Nanobody substitutions against an Actinomycetes cyclase

The nanobody covered a largely hydrophobic patch on a cyclase from an Actinomycetes bacterium, where a helical stretch runs beside a strand and polar side chains line the rim. All structures and outcomes here came from computation, with no affinity measured.

Target sequence: MITLFIRHGVNDFDSFKKGYDDLKPIRDKLGVLKDAMYTEVGNENNITVTHTFATQELVDNFLTSSELQAAVNDLGVIADSFTAVITEQV

Starting nanobody: EVQLLESGGGLVQPGGSLRLSCAASGRTLGIFYMGWFRQAPGKGREFVATILLFLGFTYYGDSVKGRFTISRDNSKNTAYLQMNSLRAEDTAVYYCAAGRYSSNDLYSPSGYAYWGQGTQVTVSS

Numbering is sequential along each chain and follows no antibody scheme. At the start, the binder's CDR1 lay against target D60 and L63, CDR2 surrounded target F82, and CDR3 reached target T83 and I86 on the strand. Each mutant was made from and compared with the baseline, the best design up to that point.

The first mutant combined Y59T and Y101H. Binder Y59 had hydrogen-bonded to the backbone of target A79, and binder Y101 had rested on target I86. The predicted effect was positive, and both substitutions were kept. T59 had no lasting contact and H101 only grazed target A84, but binder L29 now met target I86, while binder Y33 and F54 bonded to the target's F82 backbone and Q69, respectively. The benefit may have come from this resettling.

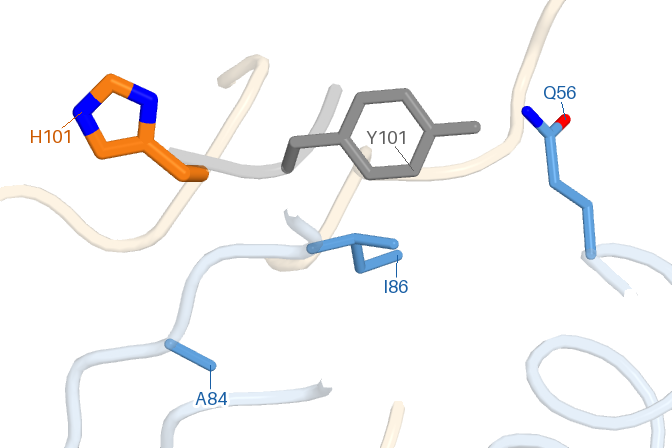
Y101H near target Q56, A84 and I86, with the old side chain gray, the new one orange and target residues blue. The close-ups each come from a single predicted structure, whose polar contacts are dashed; the text goes by what most predictions agree on, which may be fewer bonds.

Next came G30V and H101Q, where the binder's glycine had brushed target I86 and its histidine target A84. The predicted effect was negative, so the baseline stood. The mutant could not be placed reliably on the target, leaving no contacts to explain the result.

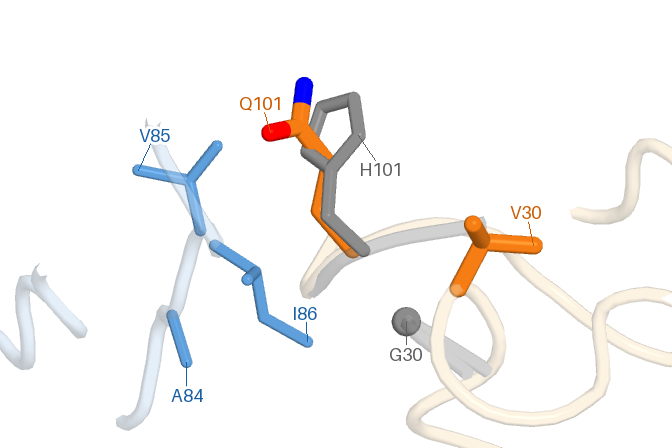
H101Q and G30V with target A84, V85 and I86.

S102A and L106R altered CDR3. Binder S102 had touched target T83 and hydrogen-bonded to the target's F82 backbone, while L106 had no stable partner. This pair had a positive predicted effect and entered the baseline. A102 nestled against target F82 and T83 and made a backbone-to-backbone hydrogen bond with A84, and R106 formed a salt bridge with target D80. Strand pairing and charge complementarity could each have helped.

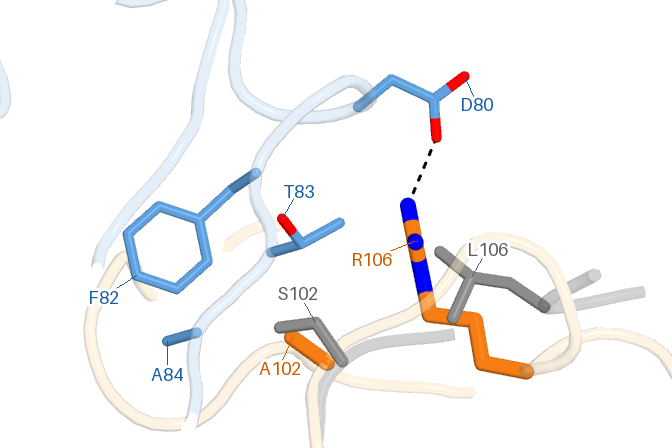
S102A and L106R with target D80, F82, T83 and A84.

Another mutant joined T59Y to H101Q. Binder T59 had been free of the target, and H101 by then lay on target V85. The predicted effect was negative, and neither was retained. Y59 recovered its bond to the target's A79 backbone, and Q101 touched target V85 and I86. However, binder L29, F32 and F54 lost target I86, L4 and V72, respectively, which may have outweighed the gains.

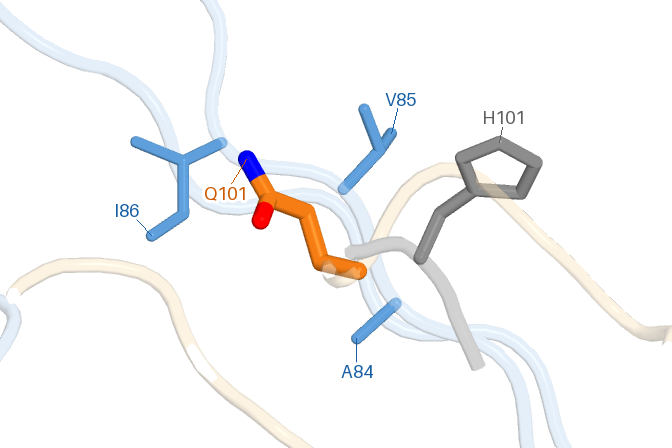
H101Q with target A84, V85 and I86.

F54Y and L55T changed the tip of CDR2. Binder F54 had sat among target L63, L68, Q69, V72 and F82. Binder L55 had touched target A79 and F82, with its backbone bonded to N73. The predicted effect was strongly negative, and the pair was dropped. No dependable pose emerged. Both substitutions brought hydroxyl groups to a greasy surface, where shedding their water was probably costly.

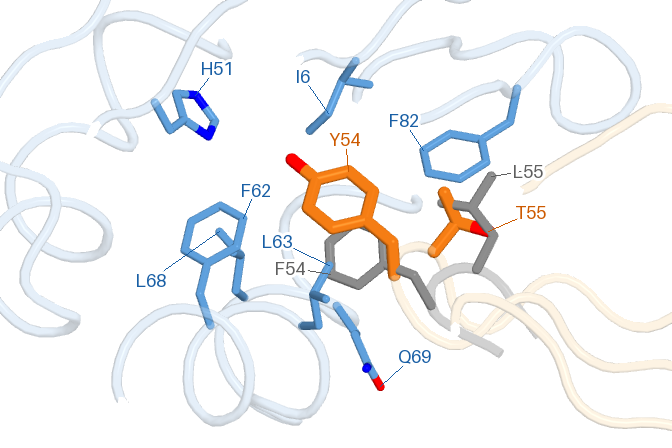
F54Y and L55T with target residues including F62, L63, L68, Q69 and F82.

L52I and F54V replaced a binder leucine that skimmed target A79 and F82, along with the same phenylalanine. Here the predicted effect was large and negative, leaving the baseline unchanged. I52 lay more closely on A79 and F82, but V54 touched target F62, L63 and F82 without reaching L68, Q69 or V72. Binder L55 also lost its bond to target N73. Valine was probably too short to fill the ring's place.

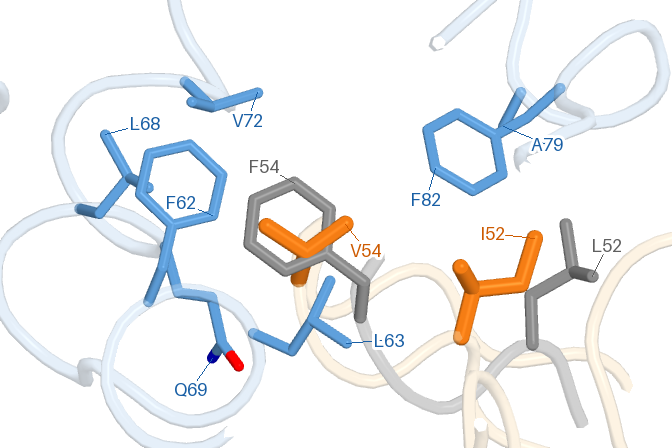
F54V and L52I with target F62, L63, L68, Q69, V72, A79 and F82.

F54Y was then paired with F57W, which enlarged a binder ring lying on target A79 and D80. A strongly negative predicted effect ruled the pair out. The pose was again uncertain. The tyrosine shared with the earlier mutant was a reasonable suspect, though tryptophan's bulk could also have interfered.

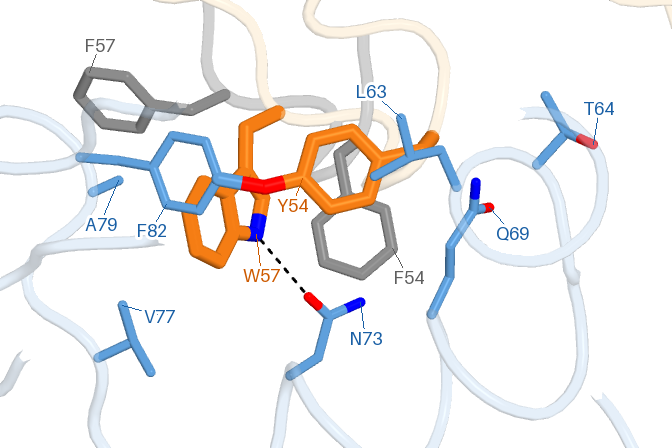
F54Y and F57W with target residues including L63, Q69, V77, A79 and F82.

T28H and T59Y replaced binder threonines that had no persistent target contact. The predicted effect was positive, and this became the baseline. H28 rested on target Q56, and Y59 again bonded to the target's A79 backbone. Binder L29 gave up its packing, but its backbone and that of G30 now hydrogen-bonded to target D60. This reseating of CDR1 may explain why Y59 fared differently here than alongside H101Q.

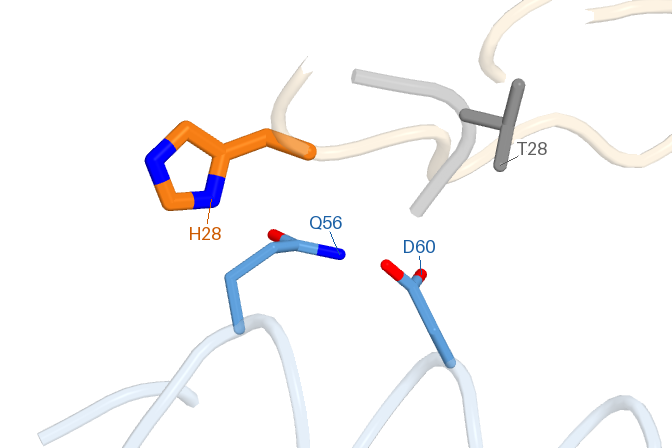
T28H near target Q56 and D60, with the old binder laid onto the new pose.

G30V and H101Q were tried on this baseline, where binder G30 held target D60 through its backbone and H101 touched target V85. Their predicted effect was negative, and they were discarded. Q101 stayed on V85, while V30 pressed against target D60, L63 and I86. Binder G30's and L29's bonds to D60 disappeared, as did H28's contact with target Q56, suggesting that the added side chain displaced the loop.

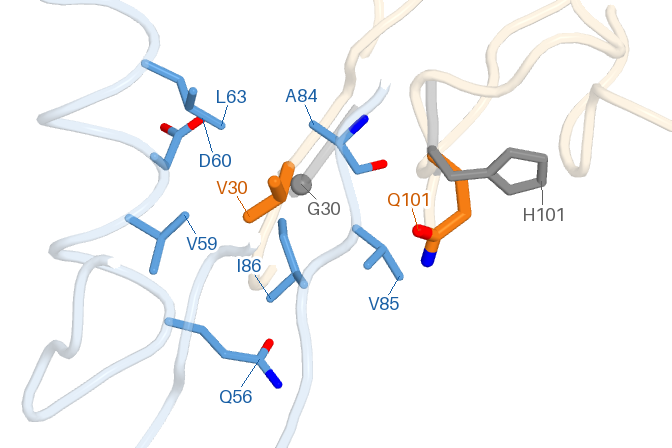
G30V and H101Q with target residues including D60, L63, V85 and I86.

Y33I and A102G followed. Binder Y33 had only grazed target F82, whereas A102 lay on target F82, T83 and A84 and paired with A84's backbone. The predicted effect was sharply negative, so the baseline remained. I33 made no lasting contact, and G102 kept the backbone bond but none of the packing. The alanine methyl may have mattered, although Y33 could also have supported the binder's loops.

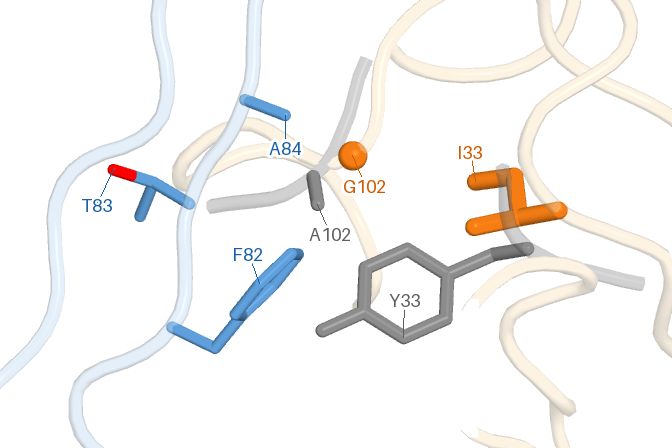
A102G and Y33I with target F82, T83 and A84.

F54P and L55V returned to CDR2. Binder F54 had contacted target L63, L68, Q69 and F82, and L55 had contacted target V72, N73 and F82. Their backbones bonded to Q69 and N73, respectively. This mutant was set aside with a large negative predicted effect. P54 retained only L63, V55 retained V72 and F82, and both bonds vanished. Smaller side chains, and proline's lack of a backbone NH, probably loosened the loop's hold.

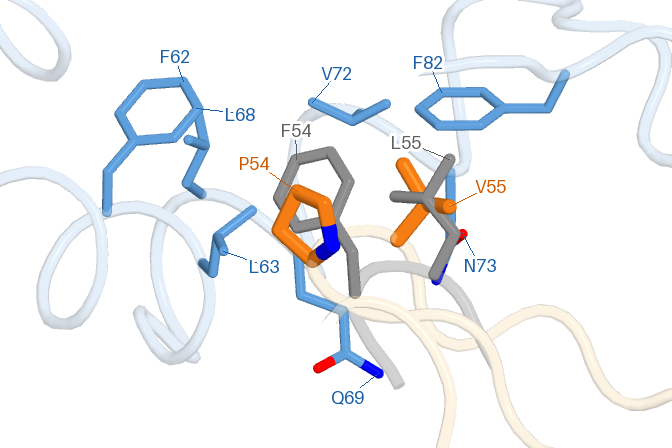
F54P and L55V with target F62, L63, L68, Q69, V72, N73 and F82.

G30Q and L55M replaced the binder glycine bonded to target D60 and the leucine on target V72, N73 and F82. The predicted effect was strongly negative, and neither was carried forward. Q30 hydrogen-bonded to target Q56 and touched I86, while M55 lay on target V72, V77 and F82. The new contacts apparently could not make up for the lost backbone bonds to D60 and N73.

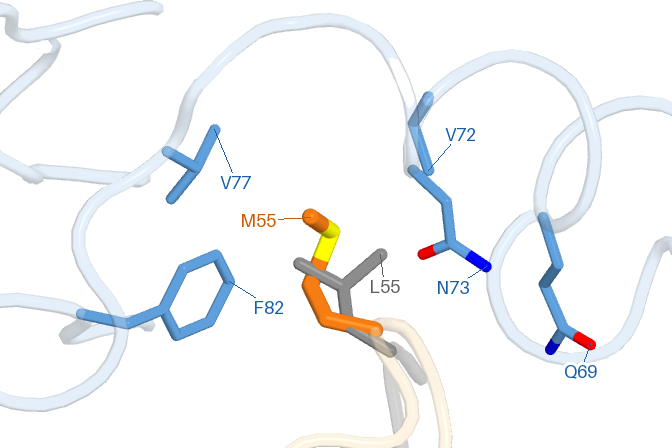
L55M with target Q69, V72, N73, V77 and F82.

S108E and G111S changed CDR3 residues that stood clear of the target. The predicted effect was positive, and both joined the baseline. Neither new residue touched the target, although binder F54 regained target V72 and the backbone of binder N74 bonded to target Q69. The contacts did not show how these distant substitutions helped.

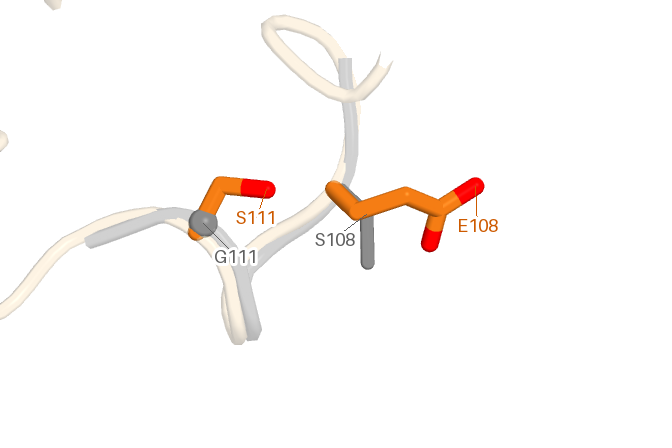
S108E and G111S, with no target residue near enough to be drawn.

In the G30V and F57S mutant, the binder glycine had been bonded to target D60 and the phenylalanine had covered target V77 and A79. The predicted effect came out negative, and the baseline held. V30 contacted target Q56, V59, D60 and I86, but CDR1's backbone bonds to D60 were lost again. S57 merely brushed A79, and binder L55 lost target V72 and its bond to N73. Either disturbance could have been responsible.

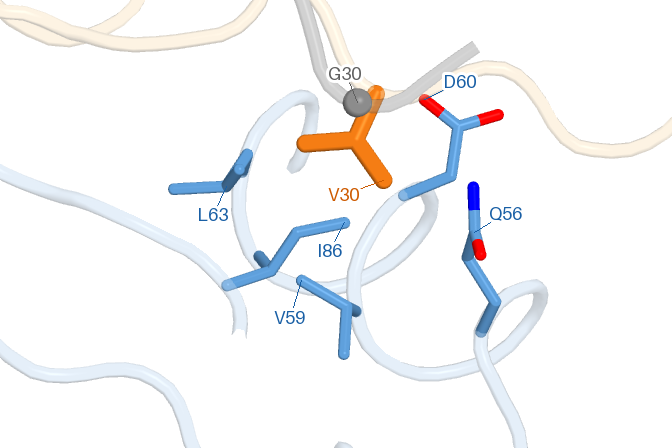
G30V with target Q56, V59, D60, L63 and I86.

I31V and H101Q altered a binder isoleucine with no regular target contact and the histidine, now only lightly touching target A84 and V85. The predicted effect was large and negative, and both were rejected. V31 stayed off the target, while Q101 lay on target V85 and bonded to the I86 backbone. Binder L55 lost its packing against target N73, but the contacts hardly explained so large a drop.

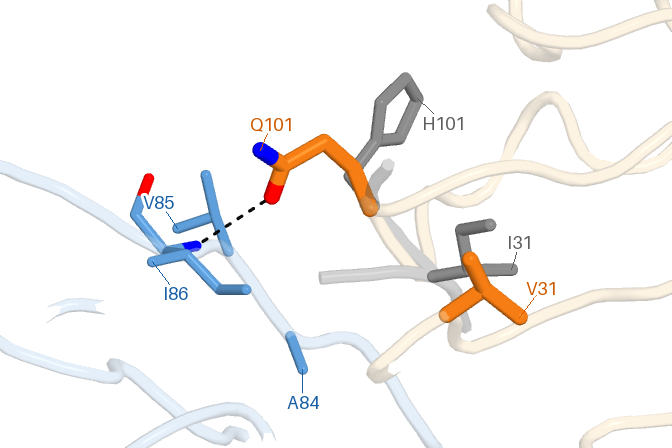
H101Q and I31V with target A84, V85 and I86.

H101Q was also combined with N104L. Binder H101 had skimmed target A84 and V85, and N104 had skimmed target D80. The predicted effect was roughly neutral, so the baseline was kept. Q101 touched target V85 and L104 lay on target S81 and T83, while binder F32 and F54 lost target L4 and V72. Glutamine thus seemed tolerable here, hinting that I31V had harmed the preceding mutant, perhaps by weakening CDR1's internal packing.

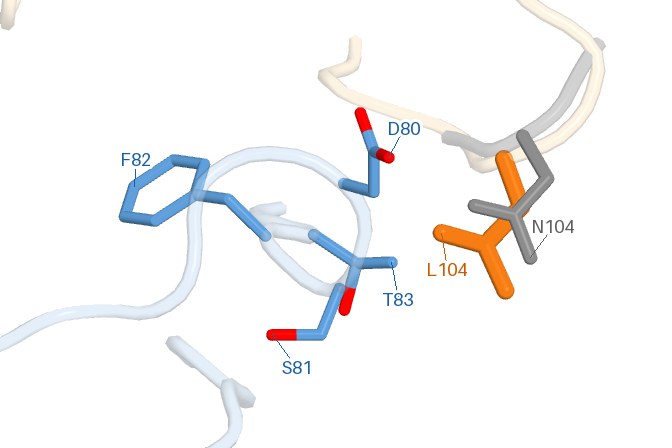
N104L with target D80, S81, F82 and T83.

N104L and A113D replaced that same binder asparagine beside target D80 and an alanine away from the interface. The predicted effect was again about neutral, and neither was adopted. L104 settled on target S81 and T83, and D113 found no partner. A leucine on these polar rim residues probably buried too little nonpolar surface to help.

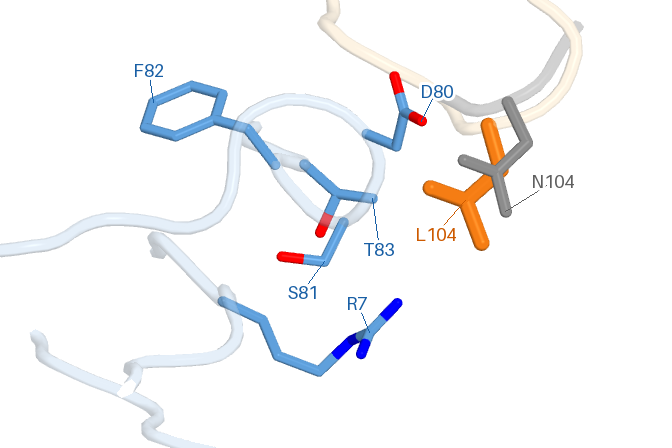
N104L with target R7, D80, S81, F82 and T83.

G30E and F57L changed the binder glycine bonded to target D60 and the ring over target V77 and A79. The predicted effect was strongly negative, and the baseline stayed. The mutant had no reliable pose. Crowding at position 30, repulsion from D60 and a smaller side chain at 57 were all possible causes.

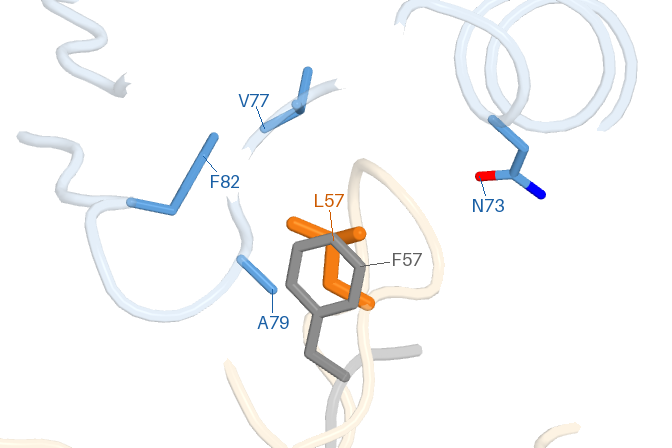
F57L with target N73, V77, A79 and F82.

The best design was the baseline formed by S108E and G111S. It also carried T28H, Y101H, S102A and L106R, with Y59 restored. It was predicted to be far better than the start, with a confidently modelled interface.

Final nanobody: EVQLLESGGGLVQPGGSLRLSCAASGRHLGIFYMGWFRQAPGKGREFVATILLFLGFTYYGDSVKGRFTISRDNSKNTAYLQMNSLRAEDTAVYYCAAGRHASNDRYEPSSYAYWGQGTQVTVSS

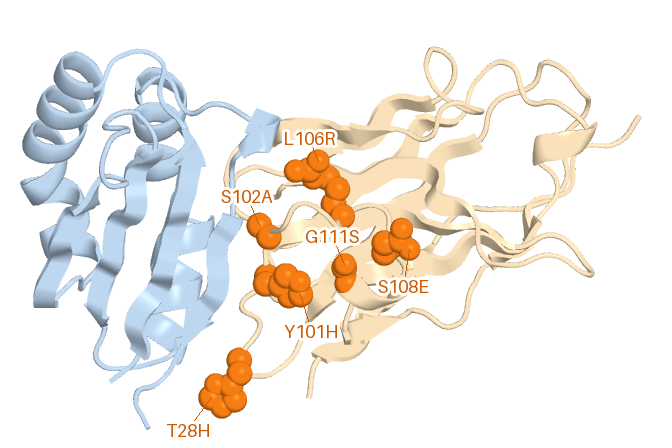
The final complex, with the target pale blue, the binder pale orange and side chains that differ from the start as orange spheres.

The predictions favored a hydrophobic centre edged with backbone hydrogen bonds, although substitutions always came in pairs and individual roles remained inferences. In CDR2, they favored F54 against target L63, L68, Q69 and V72, L55 against target V72, N73 and F82, and F57 over target V77 and A79, with Y59 bonded to A79's backbone. In CDR1, they favored H28 on target Q56, F32 on target L4, L63, A84 and I86, and glycine at 30, which appeared to let the backbone reach target D60. In CDR3, they favored a small alanine at 102 paired with target A84, and arginine at 106, which ended up bonded to the backbone of target D80.

The predictions disfavored every mutant that gave binder position 30 a side chain or replaced F54, L55 or F57, even with another hydrophobic residue. They also argued for caution in trimming binder I31, Y33 or A102, and showed no advantage in adding a leucine at the polar rim.